# An antibody on the tryptophan-rich face of a carbohydrate-binding module

The surface this antibody Fv covers is built from strands and loops bearing three tryptophans, with an arginine nearby and a charged stretch of helix to one side. It belongs to a carbohydrate binding module 65 domain-containing protein from Ruminococcus. Every structure and every effect on binding described here is computed, not measured.

Target sequence: MQGATEPVDPVDPVDPDKPEQDPYVSIFWGAKSCGSWGQAVSVMTSKNYGSFDVSYLSSNGYFYVEYSGAENELELILQSWSGGANWARVQPSETGRANDHYYAKFTYADCVKELGAGFDKLDQLHAAAKNGDITVYSICYCTPAR

Starting design: VH: EVQLQESGPSLVKPSQTLSLTCSVTGDDTEFMNFSWIRKFPGNKLEYMGYINPGGKTDYHPSLKSRISITRDTSKNQHYLQLSSVTTEDTATYYCANLHNNYWGEGTLVTVSA VL: DIVLTQSPATLSVTPGDSVSLSCRASQSVRKSLHWYQQKSHESPRLLIKYASERFSGIPSRFSGSGSGTDFTLSINSVETEDFGMYFCQQQRIAPVTFGGGTKLEIK

In silico complex, binder last:
């Protein structure tokens, strides 16, 4: 019997506008905005009947967020109702430019440290503004090649 | 921008059930937790409980036997019920989303014979 | 439950004075400690989030410090509109809890 109960990690082609990009899985694509201390994008995990399946995220990966506004304004918020922290803020390990936008990376290790639990305890993921307006265009989980 | 407004009776008799409604307007509210908080006449604040987007609740242990928080997502409303009230339940009741700092104006409920 | 103990219970000052309000948690809440002001017949007003980050529109005379279990709200040069109740709140460890409050009143 052949079942597709566990998806295979996708390998995406190299984007010619983002050379040397790690393989990734898309979590959000579009354009959503928020103001100071708001959340531009919010995603429920699949155990909460949302679209974000955390079961295949590798421990050597990172979230990659593409956004506009100001470079230092983006953070992730991790919410657990099931044993991790409430409203845990994660700061980027790296920011920079991506064409006309900024990017921010959030390592698996930093996320787990702030959540105080593994991703099996993650119930919501938010891309959030600190003190100014942001627009979020994409959220990916990227896995470096070994 | 999100706005919250409490409504319900201002006077409730002892042993009855206090019932309040929180009406919510604004964008992206479907991902929010909503909490009930009350302020007693001595200016003490008490967190009562919350309801998450999926309808799961978490109540303060001291109220667990008497409290019910429910929601109607089609109306963008959530509700507080507190049973078997006494005069010690006299307070101003607020609905709030604490993570994004949205508060209702509050409604005074007096429990009196 | 995390107990938040605020001191002093009442602080009487003259406008222009600088003051510090204390909040102590019964166990570490890291930086997840927030400060609210509440005046009579008003909803709580968020002043400081995450121990030290001023909320949008809050005057710079308000500042916060601390982490773990000991936290301080400072008001430099108190103005007449600052009188009222001040509460600390934690939300890292369920259930959410508030401190007992400090009343700031005119001398």
């Amino acid at each position: 019997m052949q079942g597709a109960t566990e998806p295979v990690d996708p390998v995406d082609p190299v984007d010619p506008d983002k050379p040397e990009q790690d393989p990734y899985v898309s979590i959000f694509w579009g354009a959503k905005s928020c103001g100071s201390w708001g959340q531009a994008v919010s995603v429920m995990t699949s155990k909460n009947y949302g679209s974000f399946d955390v079961s295949y995220l590798s421990s050597n990966g990172y979230f990659y967020v593409e956004y506009s506004g100001a470079e230092n304004e983006l953070e992730l918020i991790l919410q657990s109702w099931s044993g991790g922290a409430n409203w845990a803020r994660v700061q980027p390990s790296e920011t920079g430019r991506a064409n006309d936008h900024y990017y921010a990376k959030f390592t698996y290790a930093d996320c787990v440290k702030e959540l105080g639990a593994g991703f099996d305890k993650l119930d919501q993921l938010h891309a959030a503004a600190k003190n100014g307006d942001i627009t979020v265009y994409s959220i990916c989980y990227c896995t470096p090649a070994r | 921008e999100v706005q919250l407004q409490e409504s319900g009776p201002s006077l409730v008799k002892p042993s009855q059930t206090l019932s309040l409604t929180c009406s919510v307007t604004g964008d992206d509210t479907e991902f929010m937790n909503f909490s009930w908080i009350r302020k007693f006449p001595g200016n003490k604040l008490e967190y009562m409980g919350y309801i998450n987007p999926g309808g799961k609740t978490d109540y303060h242990p001291s109220l667990k036997s008497r409290i019910s928080i429910t929601r109607d997502t089609s109306k963008n409303q959530h509700y507080l019920q507190l049973s078997s009230v006494t005069t010690e339940d006299t307070a101003t009741y607020y609905c709030a989303n604490l993570h994004n700092n949205y508060w209702g104006e509050g409604t005074l409920v007096t429990v009196s014979a | 439950d995390i107990v938040l103990t605020q001191s002093p219970a009442t602080l009487s000052v003259t406008p222009g004075d600088s003051v510090s309000l204390s909040c102590r948690a019964s166990q570490s809440v890291r930086k997840s400690l927030h400060w609210y002001q509440q005046k009579s017949h008003e909803s709580p007003r968020l002043l400081i989030k995450y121990a030290s980050e001023r909320f949008s529109g809050i005057p710079s005379r308000f500042s916060g410090s601390g982490s773990g279990t000991d936290f301080t709200l400072s008001i430099n040069s108190v103005e007449t509109e600052d009188f009222g109740m001040y509460f600390c709140q934690q939300q890292r460890i369920a259930p959410v809890t508030f401190g007992g409050g400090t009343k700031l009143e005119i001398k």

Binder residues are marked HC for the heavy chain or LC for the light chain, and unmarked residues are the target's. Numbering runs sequentially along each chain and follows no antibody scheme. Each round makes one or more swaps in the template, the best design so far.

## The flanks of the interface

Round 1 combines HC F31L, LC R30L and LC K49F, and predicted binding is far weaker. In the template, HC F31 rests on S42 and M44 and makes a backbone hydrogen bond to Q124, LC R30 forms a salt bridge with E114, and LC K49 lies against W37, near the like-charged R89. The variant cannot be placed reliably on the target, and no single swap can be blamed.

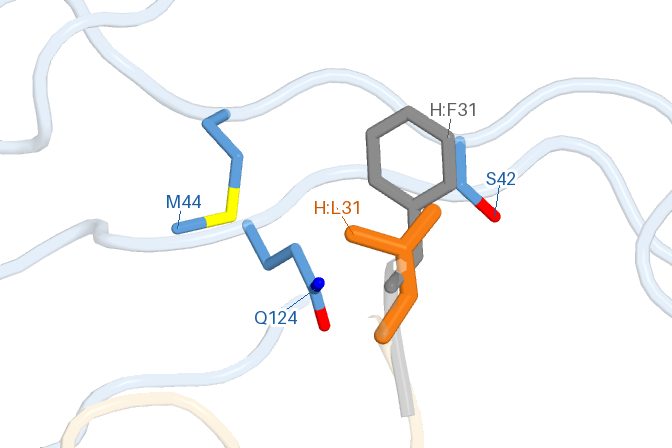
HC F31L beside S42, M44 and Q124, with the old side chain gray, the new one orange and target residues blue. Dashes in these pictures mark polar contacts in a single prediction; some don't hold up in repeat predictions, and the text doesn't count them.

Round 2 tries HC N52T, LC R30L and LC Y50R, and the design ranks far lower. Beforehand, HC N52 touches W81 and LC Y50 leans on R89. Removing the charge that pairs with E114 and setting an arginine beside R89 could both hurt, but the new binding mode is too uncertain to tell.

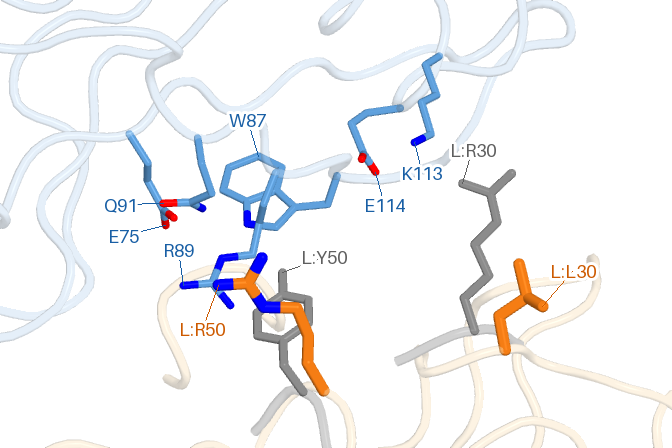
LC Y50R and LC R30L, laid onto the earlier design's pose, with target residues E75, W87, R89, Q91, K113 and E114.

With HC F31N, LC R30G and LC A94S in round 3, predicted affinity falls sharply. HC N31 keeps S42 and Q124 but loses M44, and LC G30 has no side chain to reach E114. LC S94 gains a hydrogen bond to N86, apparently too little to compensate. The starting design remains the template.

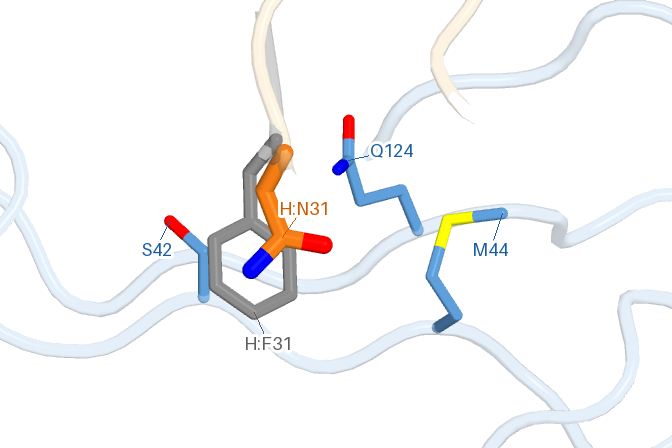
HC F31N with S42, M44 and Q124.

## W81 and the helix

Round 4 makes HC N52R in CDR-H2, giving a better predicted binder that becomes the template. Both side chains lie against W81. Arginine's long chain and flat, charged tip can suit an aromatic ring, but the unchanged contact does not itself explain the gain.

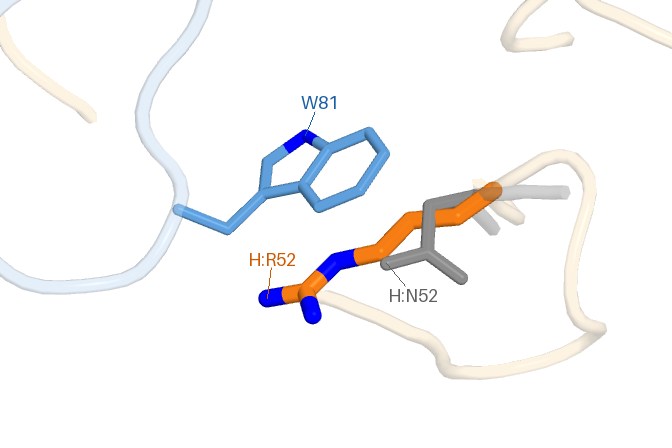
HC N52R beside W81.

In round 5, LC R30Y in CDR-L1 ranks worse and is dropped. The template's arginine both pairs with E114 and hydrogen-bonds to the backbone of K113, whereas tyrosine finds no lasting partner. This helix seems to favor a long, positively charged hydrogen-bond donor.

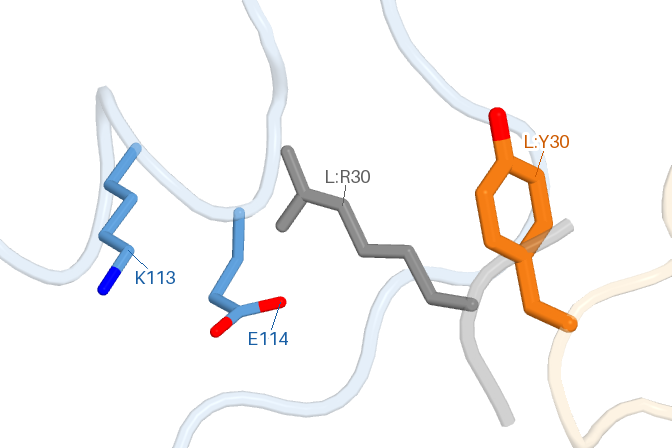
LC R30Y with K113 and E114.

## CDR-H3 and the surrounding loops

Round 6 brings together HC H99Y, HC N101K and LC K49W, and the result is a far poorer predicted binder. In the template, HC H99 sits on W87, while HC N101 and the framework residue LC K49 both touch W37; the lysine also bonds to the backbone of K130. Three larger side chains may crowd these tryptophans, though there is no trustworthy pose to confirm it.

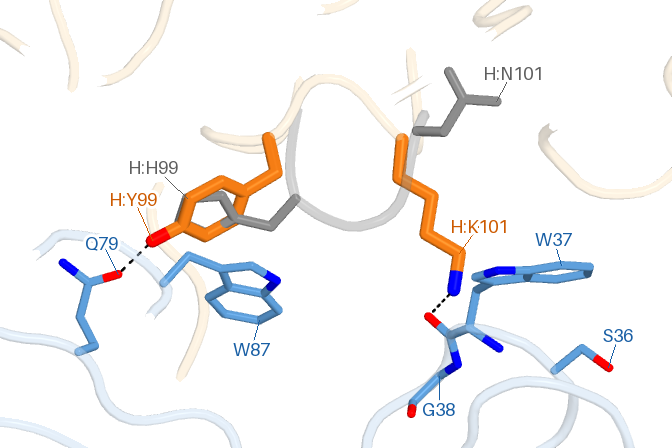
HC H99Y and HC N101K with S36, W37, G38, Q79 and W87.

Round 7 tests HC L98M in CDR-H3, and predicted binding is weaker. Neither side chain holds a consistent contact with the target, so the contacts leave the loss unexplained. Leucine stays.

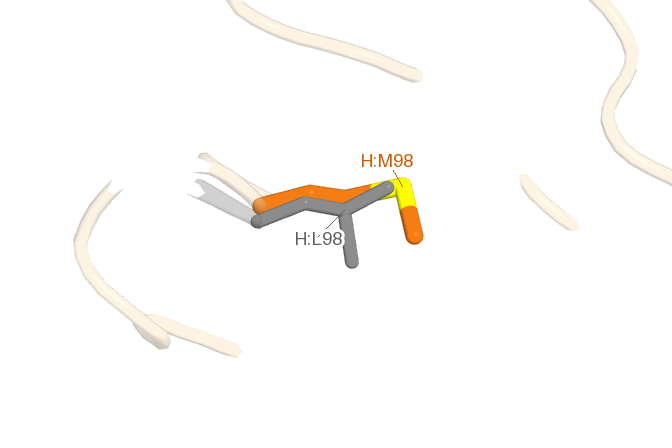
HC L98M, with no target residue close enough to draw.

Round 8 takes HC F31L alone, in CDR-H1, and the design ranks about level with the template, which is kept. Phenylalanine here touches S42, leucine touches both S42 and M44, and each makes the backbone bond to Q124. Elsewhere, LC K49 comes close to the positive R89. An aromatic ring appears dispensable, so this swap alone probably does not account for round 1.

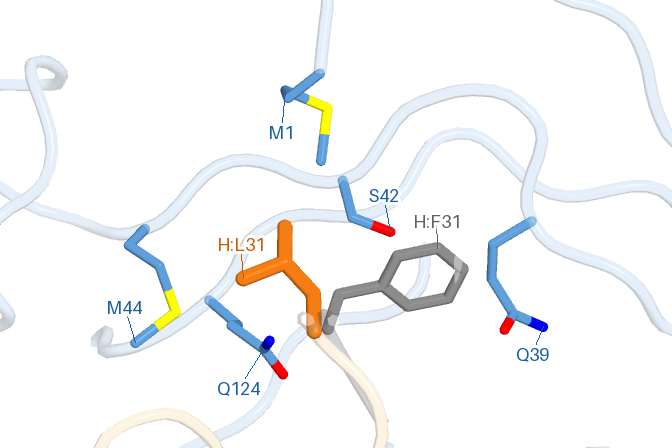
HC F31L with M1, Q39, S42, M44 and Q124.

Round 9 isolates LC R30L, and predicted affinity falls. Like tyrosine, leucine gives up both the E114 salt bridge and the K113 backbone bond. Losing this arginine therefore plausibly contributes to rounds 1 to 3, although their drops are larger.

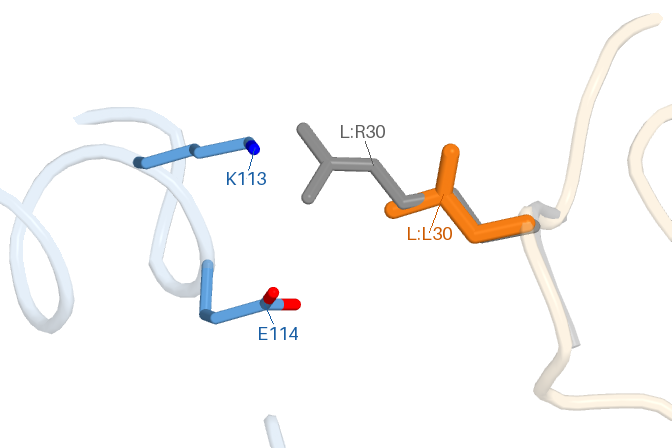
LC R30L with K113 and E114.

HC L98Y, in round 10, ranks lower. Where leucine has no regular partner, tyrosine hydrogen-bonds to N86 and presses against N86 and W87. Other contacts shift too: HC N33 gains a bond to Q124, HC H99 reaches W37, and HC N101 bonds to the W37 backbone. Meanwhile HC P53 leaves W81, and HC N100 loses its bonds to Q39 and the W37 backbone. Since methionine also ranks lower, leucine may help hold the loop's shape. New contacts have to be weighed against those they displace.

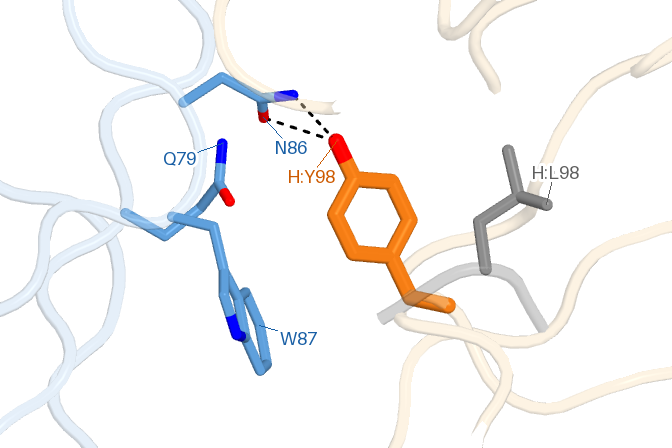
HC L98Y with Q79, N86 and W87.

Round 11 introduces HC Y50I, LC R30T and LC Y50K, and predicted binding is much weaker. The swaps remove the HC tyrosine that hydrogen-bonds to W81, the arginine that holds the helix, and the LC tyrosine lying on W37 and R89. No dependable pose emerges. As in round 2, repulsion from R89 is possible, but both rounds also remove LC R30. The round 4 design is still the template.

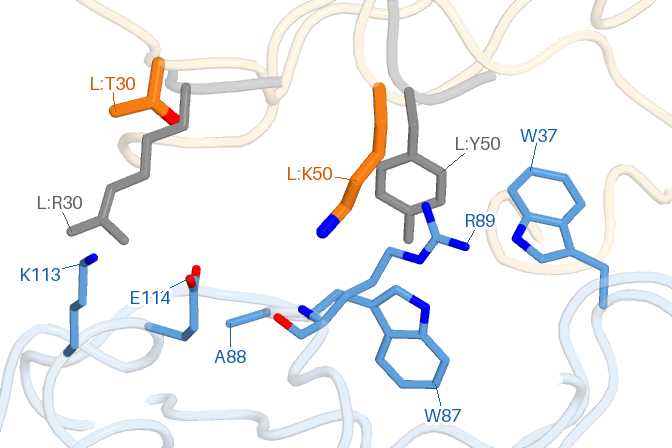
LC R30T and LC Y50K, laid onto the earlier design's pose, with W37, W87, A88, R89, K113 and E114.

## Around the three tryptophans

Round 12 makes HC H99Q in CDR-H3, and predicted affinity rises, so the swap is carried forward. Glutamine rests on W87 just as histidine does, while HC N100 loses its bond to the W37 backbone. A flexible amide may fit the ring more comfortably, but the contacts show no clear cause.

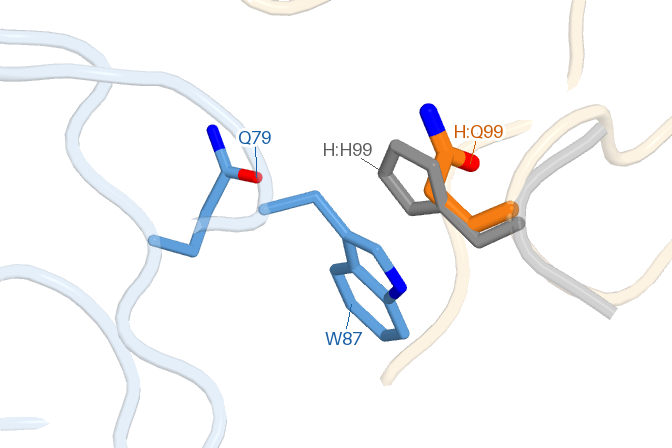
HC H99Q with Q79 and W87.

Round 13 combines HC N33E, HC R52N and LC Q91M; the design ranks higher and becomes the template. In CDR-H1, HC E33 hydrogen-bonds to W81, which asparagine only grazes; a longer side chain ending in a carboxylate is a plausible partner for the tryptophan's NH. HC position 52 returns to asparagine and still touches W81. In CDR-L3, LC M91 turns a marginal contact with N86 into a backbone hydrogen bond, while neighboring LC R92 loses one to that residue. The gain belongs to the three swaps as a set.

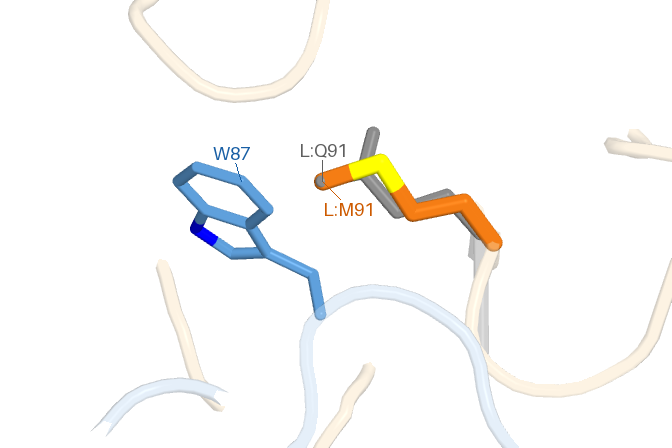
LC Q91M beside W87.

In round 14, HC P53S in CDR-H2 gives a poorer predicted binder. Proline nestles against M44 and W81, and serine trades that for a hydrogen bond to Q124. HC F31 also picks up V43, and LC R92 regains a backbone bond to N86, yet the nonpolar fit or rigidity of proline seems to be worth more. Proline is retained.

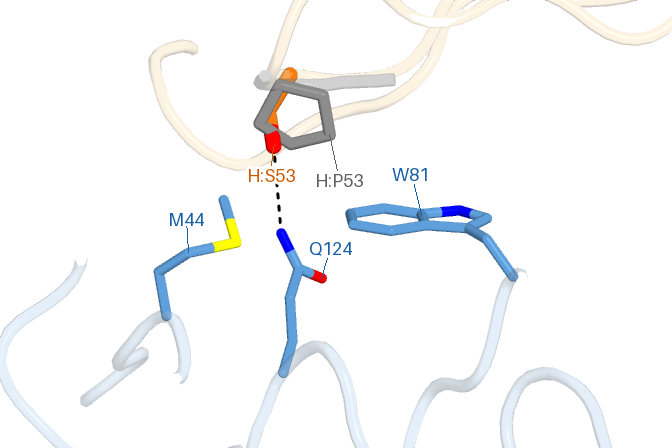
HC P53S with M44, W81 and Q124.

Round 15 tries LC R54W in CDR-L2, and predicted affinity is essentially unchanged. Either residue only brushes W37, so the large ring probably has little to engage. The template stands.

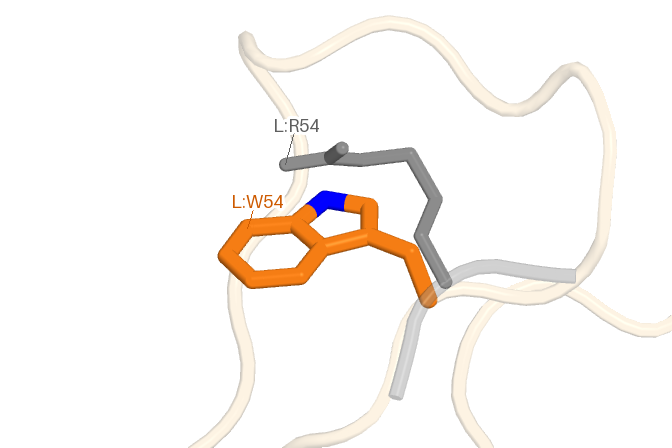
LC R54W, with no target residue close enough to draw.

## The whole interface

The best design is that of round 13, which ranks far better than the start and has a confidently predicted interface. It carries HC N33E, HC H99Q and LC Q91M, with HC N52 back in place.

Final design: VH: EVQLQESGPSLVKPSQTLSLTCSVTGDDTEFMEFSWIRKFPGNKLEYMGYINPGGKTDYHPSLKSRISITRDTSKNQHYLQLSSVTTEDTATYYCANLQNNYWGEGTLVTVSA VL: DIVLTQSPATLSVTPGDSVSLSCRASQSVRKSLHWYQQKSHESPRLLIKYASERFSGIPSRFSGSGSGTDFTLSINSVETEDFGMYFCQQMRIAPVTFGGGTKLEIK

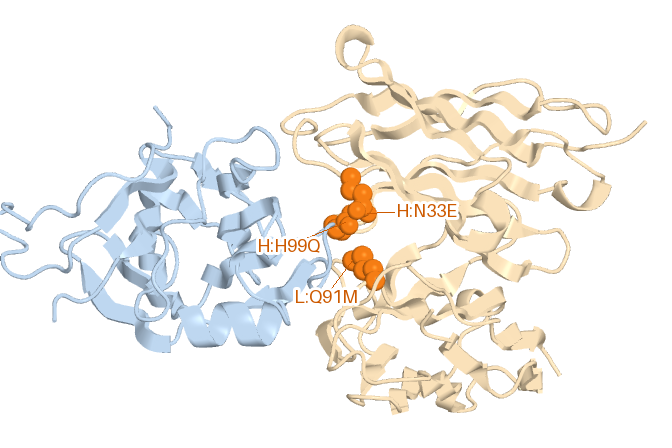
The final complex, with the target pale blue, the binder pale orange and side chains that differ from the start as orange spheres.

The predictions favor a binder that covers all three tryptophans. W81 takes packing from HC Y50, HC N52 and HC P53, plus a hydrogen bond from HC E33. W87 is better served by glutamine than histidine at HC position 99, and W37 rests against LC K49 and LC F55. At HC position 31, either phenylalanine or leucine suits the S42 and M44 patch.

Around these, the best-supported polar contact is the arginine at LC position 30, holding K113 and E114. LC E53 pairs with R89 and HC N100 bonds to Q39, though neither is ever swapped, and the CDR-L3 backbone engages N86.

The predictions argue against neutral replacements for LC R30, serine in place of HC P53, and methionine or tyrosine in place of HC L98. More tentatively, since the evidence comes from combined swaps, they disfavor added positive charge beside R89 and extra bulk around W37 and W87.